# Mutating a minibinder against a PTS EIIA domain

The binder covered a patch of a PTS EIIA type-1 domain-containing protein from Erysipelotrichaceae, where a short helix and nearby loops and strands presented hydrophobic side chains alongside acidic ones.

Target sequence: MFKLFKKEKSQNVYSPMNGKYVALENVKDEVFASKMMGDGFAIEPDELKIFAPLNGKVSMVAKTKHAIGITTNDGIELLIHFGLDTVALNGEGMNVLVNEGDEVVRGMQLMEGDANFLKQKQIDVTTMVILMSESKISKRLETDKNVSIDDVIMVCDKK

Starting binder, 93 residues: MARAEIRANSVVFELDERVVEAIIRRLRERLGGRSEEQARRLLARMLSLLAELDADLSEADMERLLKKALRNAGIDLDFSVRLSRRGRRFRRR

Predicted starting complex, target first:
């Protein structure tokens, strides 16, 4: 007896920043670390520039500029959350370079942070990438290491 | 009908008190070793993070996101939520 197998499309998710990979459970925010917002990963950035981790459409830009949502054509939804408790900055120290509805390609710059201002405010700039859709993560990095925006951090299956 | 109100910044989440108690109990069970007070703070923080995403989300969208966040924590409950902001009601759809 044989079965016809059809491979599901998979989506590479690249690092949104140059920096150090952090497993989500090690983020200093219990909601993110417990994965209540969703599974994913974090980056401790070397440089406060955020780049599109995949091709898609900007589906959300938070009014306080601390978060950007991206949705792919095949329905994968990512949330990029810049820093911890950064909503309290009310948009200060963050410059978003895209608008809701914009098409983005992997590696396009989405925002940048003011390193001096954020350091002065003692902001934890650890940035989370959260899978908001029902997709599964089929592969991910398992150990802390330095990454660049050209590194694949996780692979999502559409399910 | 006794309803709990949880304030998250400028947004108020209104849920049945029994639902809130069930959420708290299950958070304590899943995350182990937490007091009721710690579980309440975790729920409040989760609601704050959801409210921070987009002030223009509909009531239905926020309800969906809250239910998803709870399912991510292993909590699958049937309930409704009402949302309000100073002088404005969120859309149901």
């Amino acid at each position: 007896m044989f079965k016809l197998f059809k491979k599901e499309k998979s989506q590479n998710v690249y690092s949104p920043m140059n920096g150090k990979y952090v497993a989500l459970e090690n983020v200093k925010d219990e909601v993110f670390a417990s994965k209540m917002m969703g599974d994913g990963f974090a980056i401790e950035p070397d440089e406060l520039k955020i780049f599109a981790p995949l091709n898609g459409k900007v589906s959300m830009v938070a009014k306080t500029k601390h978060a950007i949502g991206i949705t792919t054509n095949d329905g994968i939804e990512l949330l990029i959350h810049f820093g911890l408790d950064t909503v309290a900055l009310n948009g200060e120290g963050m410059n978003v370079l895209v608008n809701e509805g914009d098409e983005v390609v992997r590696g396009m710059q989405l925002m940048e942070g003011d390193a001096n201002f954020l350091k002065q405010k003692q902001i934890d700039v650890t940035t989370m990438v959260i899978l908001m859709s029902e997709s599964k993560i089929s592969k991910r990095l398992e150990t802390d290491k330095n990454v660049s925006i050209d590194d694949v951090i996780m692979v999502c299956d559409k399910k | 009908m006794a309803r709990a109100e949880i304030r998250a910044n400028s947004v108020v989440f209104e849920l049945d008190e029994r639902v809130v108690e069930a959420i708290i109990r299950r958070l304590r069970e899943r995350l182990g070793g937490r007091s009721e007070e710690q579980a309440r703070r975790l729920l409040a923080r989760m609601l704050s993070l959801l409210a921070e995403l987009d002030a223009d989300l509909s009531e239905a969208d926020m309800e969906r996101l809250l239910k998803k966040a709870l399912r991510n924590a292993g909590i699958d409950l049937d309930f409704s939520v009402r949302l309000s902001r100073r002088g404005r009601r969120f859309r149901r759809r």

The binder's second helix lay across target Val31, Phe32, Met36, Met37 and Leu79, while its third met Met36, Met132 and Glu134. All structures and binding outcomes here came from computation, and none from experiment. Each step mutated the binder and was compared with the working design, the best up to that point.

## Step 1: Leu42 to Ile, Lys68 to Met

Leu42, in helix 2, touched target Glu30, Val31 and Met36. Lys68, in helix 3, hydrogen-bonded to the Met132 backbone and formed a salt bridge with Glu134. The variant came out behind in the prediction and was dropped. Ile42 reached only Glu30, and Met68 merely rested against Met132, so lost packing or lost polar bonds could have been responsible.

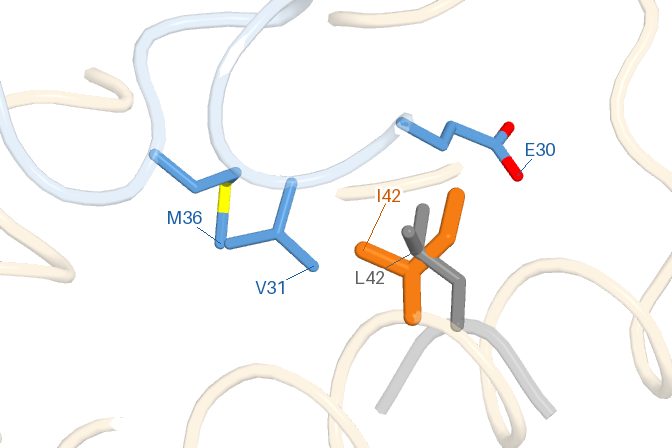
Leu42 to Ile near target Glu30, Val31 and Met36, with the old side chain gray, the new one orange and target residues blue. Dashes in these pictures mark polar contacts in a single prediction; the description keeps to bonds found in a majority of the models.

## Step 2: Leu42 to Lys, Leu50 to Val, Glu52 to Arg, Lys68 to Tyr

Alongside Leu42 and Lys68, this step replaced Leu50, which touched target Met37, and Glu52, which touched His66 and Val87. It scored far below the working design, and no reliable binding position emerged. Putting a charge beside hydrophobic residues while removing the Glu134 salt bridge may have contributed.

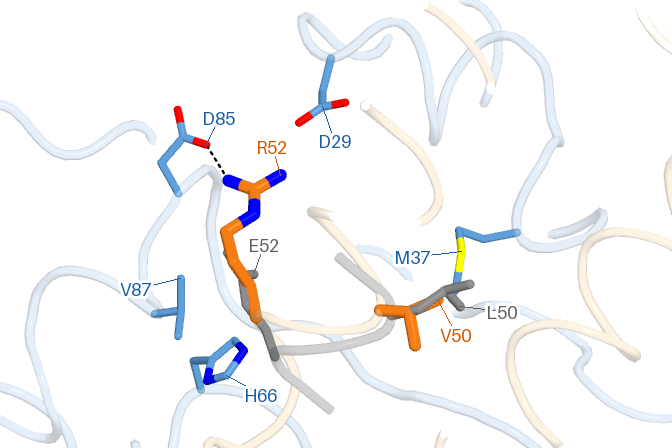
Glu52 to Arg and Leu50 to Val, with target Met37, His66 and Val87.

## Step 3: Leu42 to Gln, Met46 to Lys

Both original residues lay against target Val31 and Met36. The prediction put this pair far behind and could not place the binder with confidence. Polar side chains probably suited that greasy surface poorly.

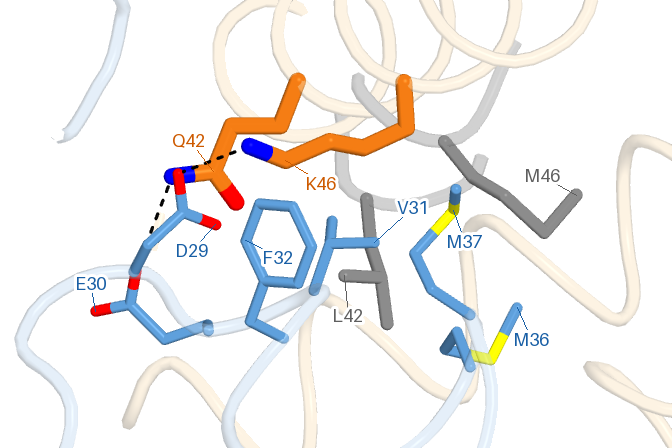
Leu42 to Gln and Met46 to Lys, near target Val31 and Met36.

## Step 4: Arg45 to Met, Glu52 to Arg

Arg45, in helix 2, bridged target Asp29 and Asp85 and leaned on Val31; Glu52 met His66 and Val87. The result scored far below the working design. Met45 kept only Val31, Arg52 kept only Val87, and binder Ala73 lost Met36. The missing salt bridges were a plausible cause.

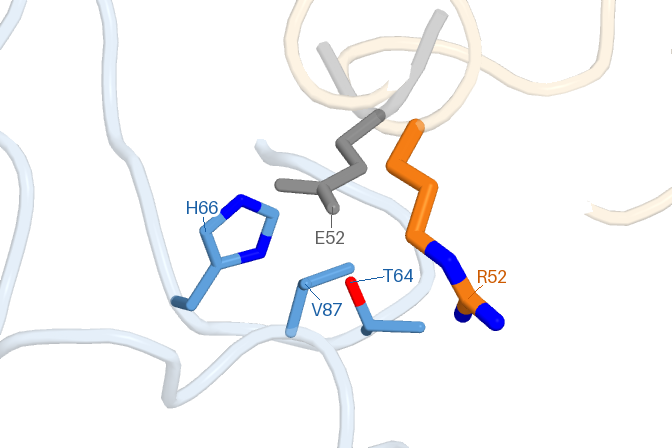
Glu52 to Arg, with target Thr64, His66 and Val87.

## Step 5: Arg45 to Tyr, Asn72 to Gln

Arg45 paired with the target's aspartates, while Asn72, in helix 3, touched Met36 and hydrogen-bonded to its backbone. This variant fell far behind in the prediction. Tyr45 hydrogen-bonded to Asp29 and touched Val31, but lacked a charge for salt bridges. Gln72 lost the backbone bond, and binder Leu42 lost Met36. Any of these losses could have mattered.

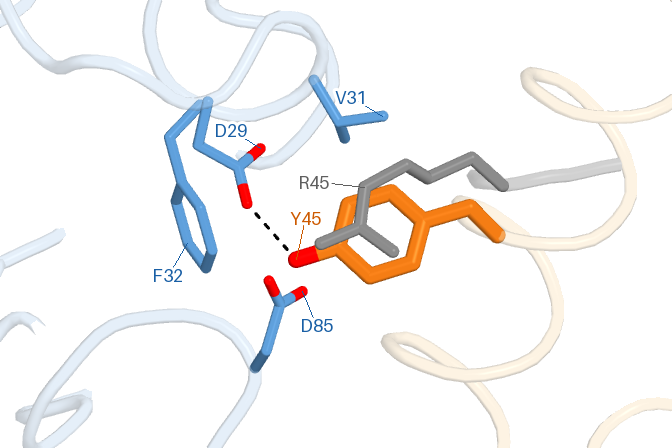
Arg45 to Tyr, with target Asp29, Val31 and Asp85.

## Step 6: Arg45 to Leu, Leu49 to Phe

The aspartate-binding Arg45 was changed together with Leu49, which sat against target Val31, Phe32 and Met37. The pair scored far below the working design. Phe49 reached Leu79 and His81 and binder Ala69 gained Met37, but Leu45 only grazed Val31, and binder positions 42, 46 and 49 all lost it. Every variant lacking Arg45 had fared badly, which suggested its charge mattered, although it was never mutated alone.

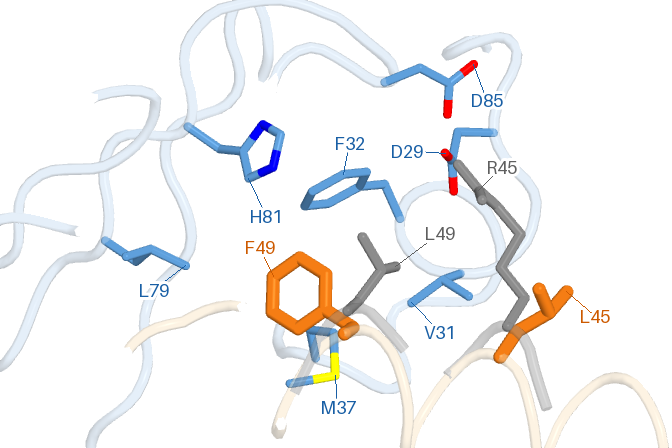
Arg45 to Leu and Leu49 to Phe, with target Asp29, Val31, Phe32, Met37 and Asp85.

## Step 7: Arg34 to Asp, Glu52 to Leu, Ala69 to Leu, Asn72 to Tyr

Arg34, in a loop, formed a salt bridge with target Glu30, and Glu52 met His66 and Val87. Ala69 brushed Met36, whose backbone Asn72 bonded. The variant came out far behind in the prediction, with its placement uncertain. Repulsion between Asp34 and Glu30, or crowding around Met36, might have been to blame.

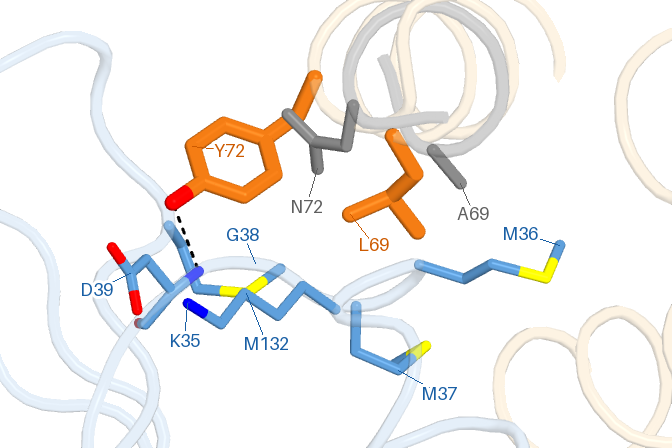
Ala69 to Leu and Asn72 to Tyr, around target Met36 and Met37.

## Step 8: Met46 to Ile, Glu52 to Gly

Met46 covered target Val31 and Met36, and Glu52 touched His66 and Val87. The variant scored about level with the working design and was not kept. Ile46 preserved the hydrophobic contacts, while Gly52 barely reached the target, suggesting that the glutamate had contributed little.

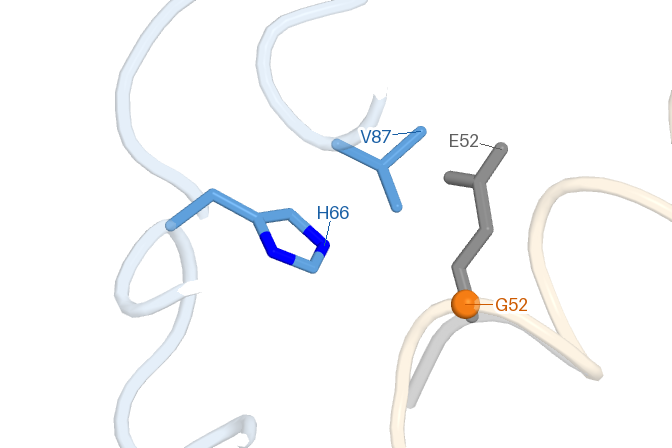
Glu52 to Gly, with target His66 and Val87.

## Step 9: Leu49 to Thr, Leu53 to Lys

Leu49 lay on target Val31, Phe32 and Met37, and Leu53 on Leu79. This pair scored below the working design. The binder adopted a different position, with Thr49 against Ser34 and Met36 and Lys53 skimming Ser34. The leucines had probably helped seat helix 2 on the hydrophobic patch.

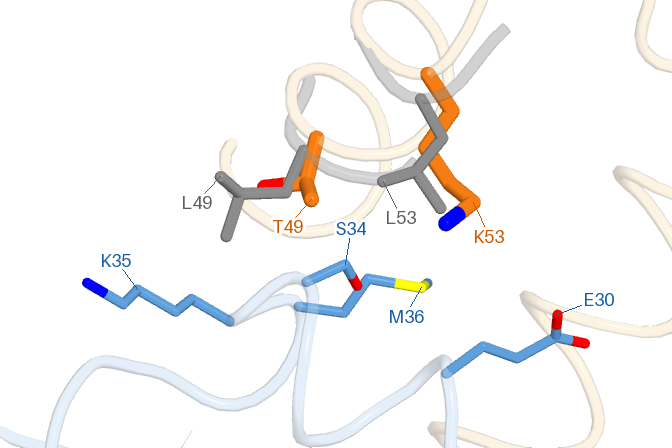
Leu49 to Thr and Leu53 to Lys, with the old binder overlaid on the new pose near target Ser34 and Met36.

## Step 10: Gln38 to Glu, Met46 to Leu

Gln38, in helix 2, had no lasting target contact; Met46 touched Val31 and Met36. The variant came out ahead in the prediction and became the working design. Glu38 stayed clear of the target and Leu46 touched only Val31, so the contacts did not explain the gain.

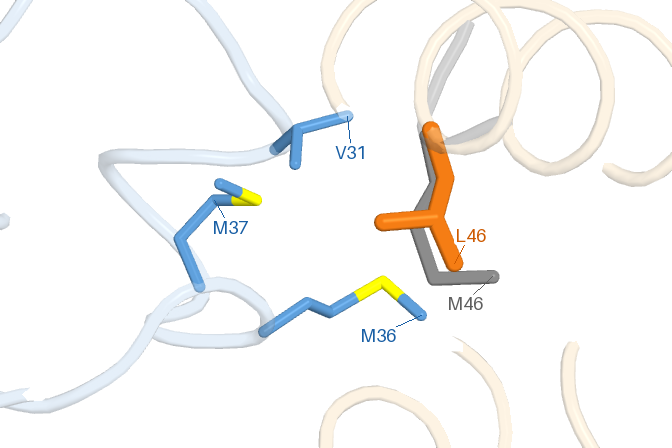
Met46 to Leu, with target Val31, Met36 and Met37.

## Step 11: Leu15 to Met, Glu52 to Ala

Leu15, in a strand, lay away from the target, and Glu52 now touched only Val87. The prediction was roughly a tie, and the working design stayed. Met15 made no steady contact, and alanine's methyl group was apparently enough for Val87.

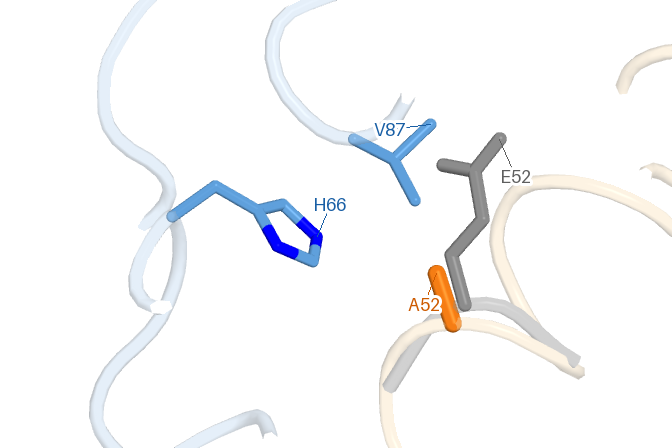
Glu52 to Ala, with target His66 and Val87.

## Step 12: Leu46 to Met, Ala73 to Leu

Leu46 touched target Val31, and Ala73, in helix 3, touched Met36. The variant scored below the working design. Met46 regained Met36 and Leu73 also touched it, but binder Asn72 stopped packing there and Lys68 lost its Glu134 salt bridge. The added bulk may have nudged helix 3, though reverting position 46 could also have counted.

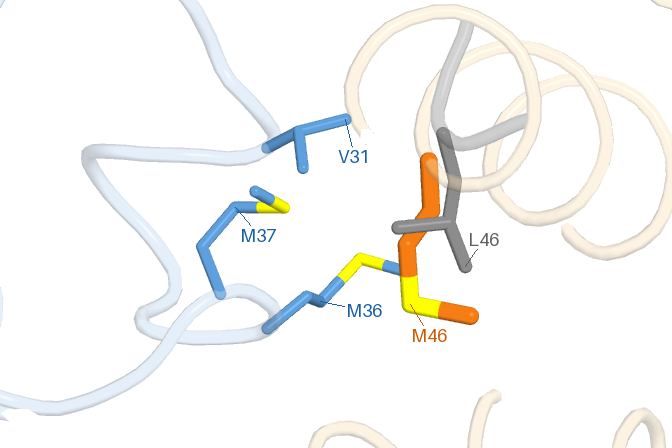
Leu46 to Met, with target Val31, Met36 and Met37.

## Step 13: Arg26 to Gln, Leu42 to Ile, Ser48 to Gln, Glu52 to Ala

Arg26, in helix 1, and Ser48, in helix 2, had no steady target contacts. Leu42 touched Glu30, Val31 and Met36, and Glu52 touched Val87. The prediction placed this set ahead, and all four were carried forward. Neither glutamine engaged the target, Ile42 touched only Glu30, and Ala52 kept Val87. Binder Arg41 gained a salt bridge with Glu30, which may have helped, but no single mutation could be credited. Ile42's acceptance here hinted that the loss in step 1 owed more to replacing Lys68.

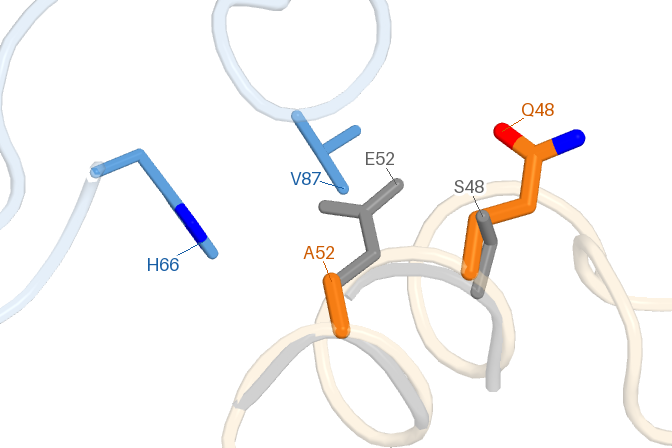
Glu52 to Ala and Ser48 to Gln, with target His66 and Val87.

## Step 14: Asn9 to Gly, Ala55 to Glu

These loop residues grazed target Val87 and Lys63, respectively. The variant scored about even with the working design and was set aside. Gly9 made no steady contact, while Glu55 formed a salt bridge with Lys63. Such a bridge at the rim, probably exposed to water, may have been worth little.

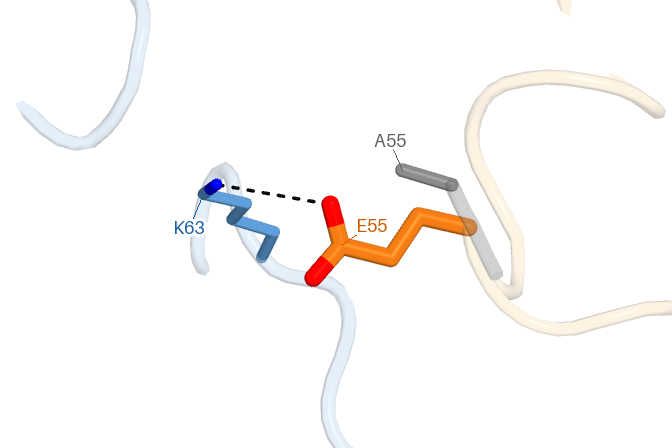
Ala55 to Glu, with target Lys63.

## Step 15: Leu46 to Val, Gln48 to Ala, Leu49 to Ala, Lys68 to Arg

Leu46 touched target Val31, Gln48 had no steady partner, Leu49 covered Val31, Phe32 and Met37, and Lys68 bonded to Met132 and Glu134. The combination came out behind in the prediction. Val46 touched Val31 and Met36, Ala48 stayed clear, and Ala49 kept only Met37. Arg68 traded Glu134 for backbone hydrogen bonds to Met37, Leu131 and Met132. Binder Arg71 picked up Glu134, and Arg45 gained Glu30 but lost Asp85. The new polar bonds perhaps could not offset the thinner packing at position 49.

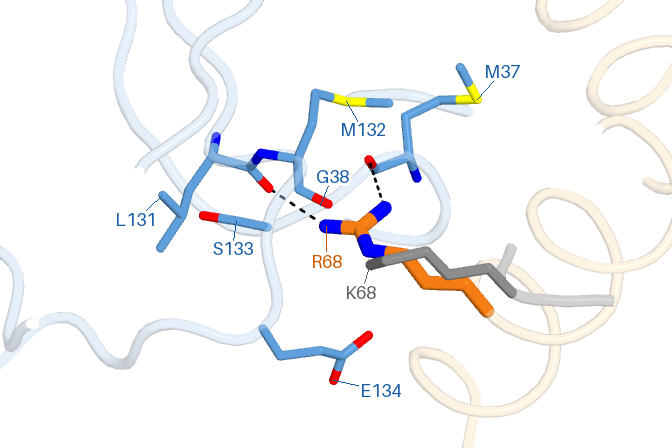
Lys68 to Arg, with target Met37, Leu131, Met132 and Glu134.

## The resulting design

The best design was that of step 13, which scored above the start and had a confidently predicted interface. It carried Gln26, Glu38, Ile42, Leu46, Gln48 and Ala52.

Final sequence: MARAEIRANSVVFELDERVVEAIIRQLRERLGGRSEEEARRILARLLQLLAALDADLSEADMERLLKKALRNAGIDLDFSVRLSRRGRRFRRR

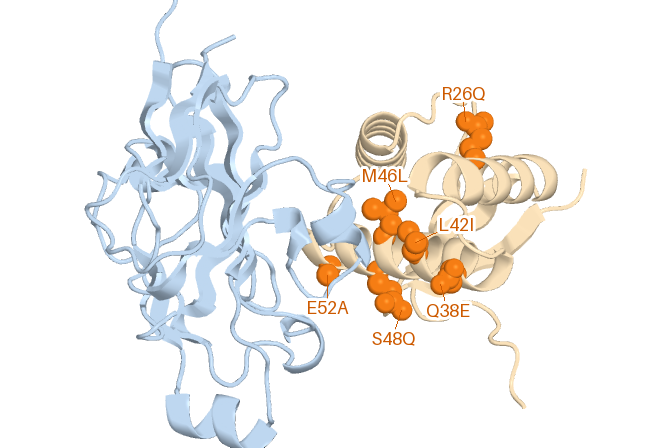
The final complex, with the target pale blue, the binder pale orange and side chains differing from the start as orange spheres.

## What this target wanted

The predictions favored a hydrophobic face on binder helix 2, with Leu46, Leu49, Leu50 and Leu53 covering target Val31, Phe32, Met37 and Leu79. Positive charges bordered it: Arg45 for target Asp29 and Asp85, Arg34 and Arg41 for Glu30, and Lys68 for Glu134. Around target Met36, they favored small Ala69 and Ala73, with Asn72 bonding to the backbone. Binder position 42 accepted leucine or isoleucine, and position 52 needed little side chain.

Since mutations always came in groups, the cautions were inferences. The predictions argued against removing Arg45, shrinking Leu49, putting polar residues on the hydrophobic face, placing an acid opposite Glu30, or crowding Met36 from helix 3.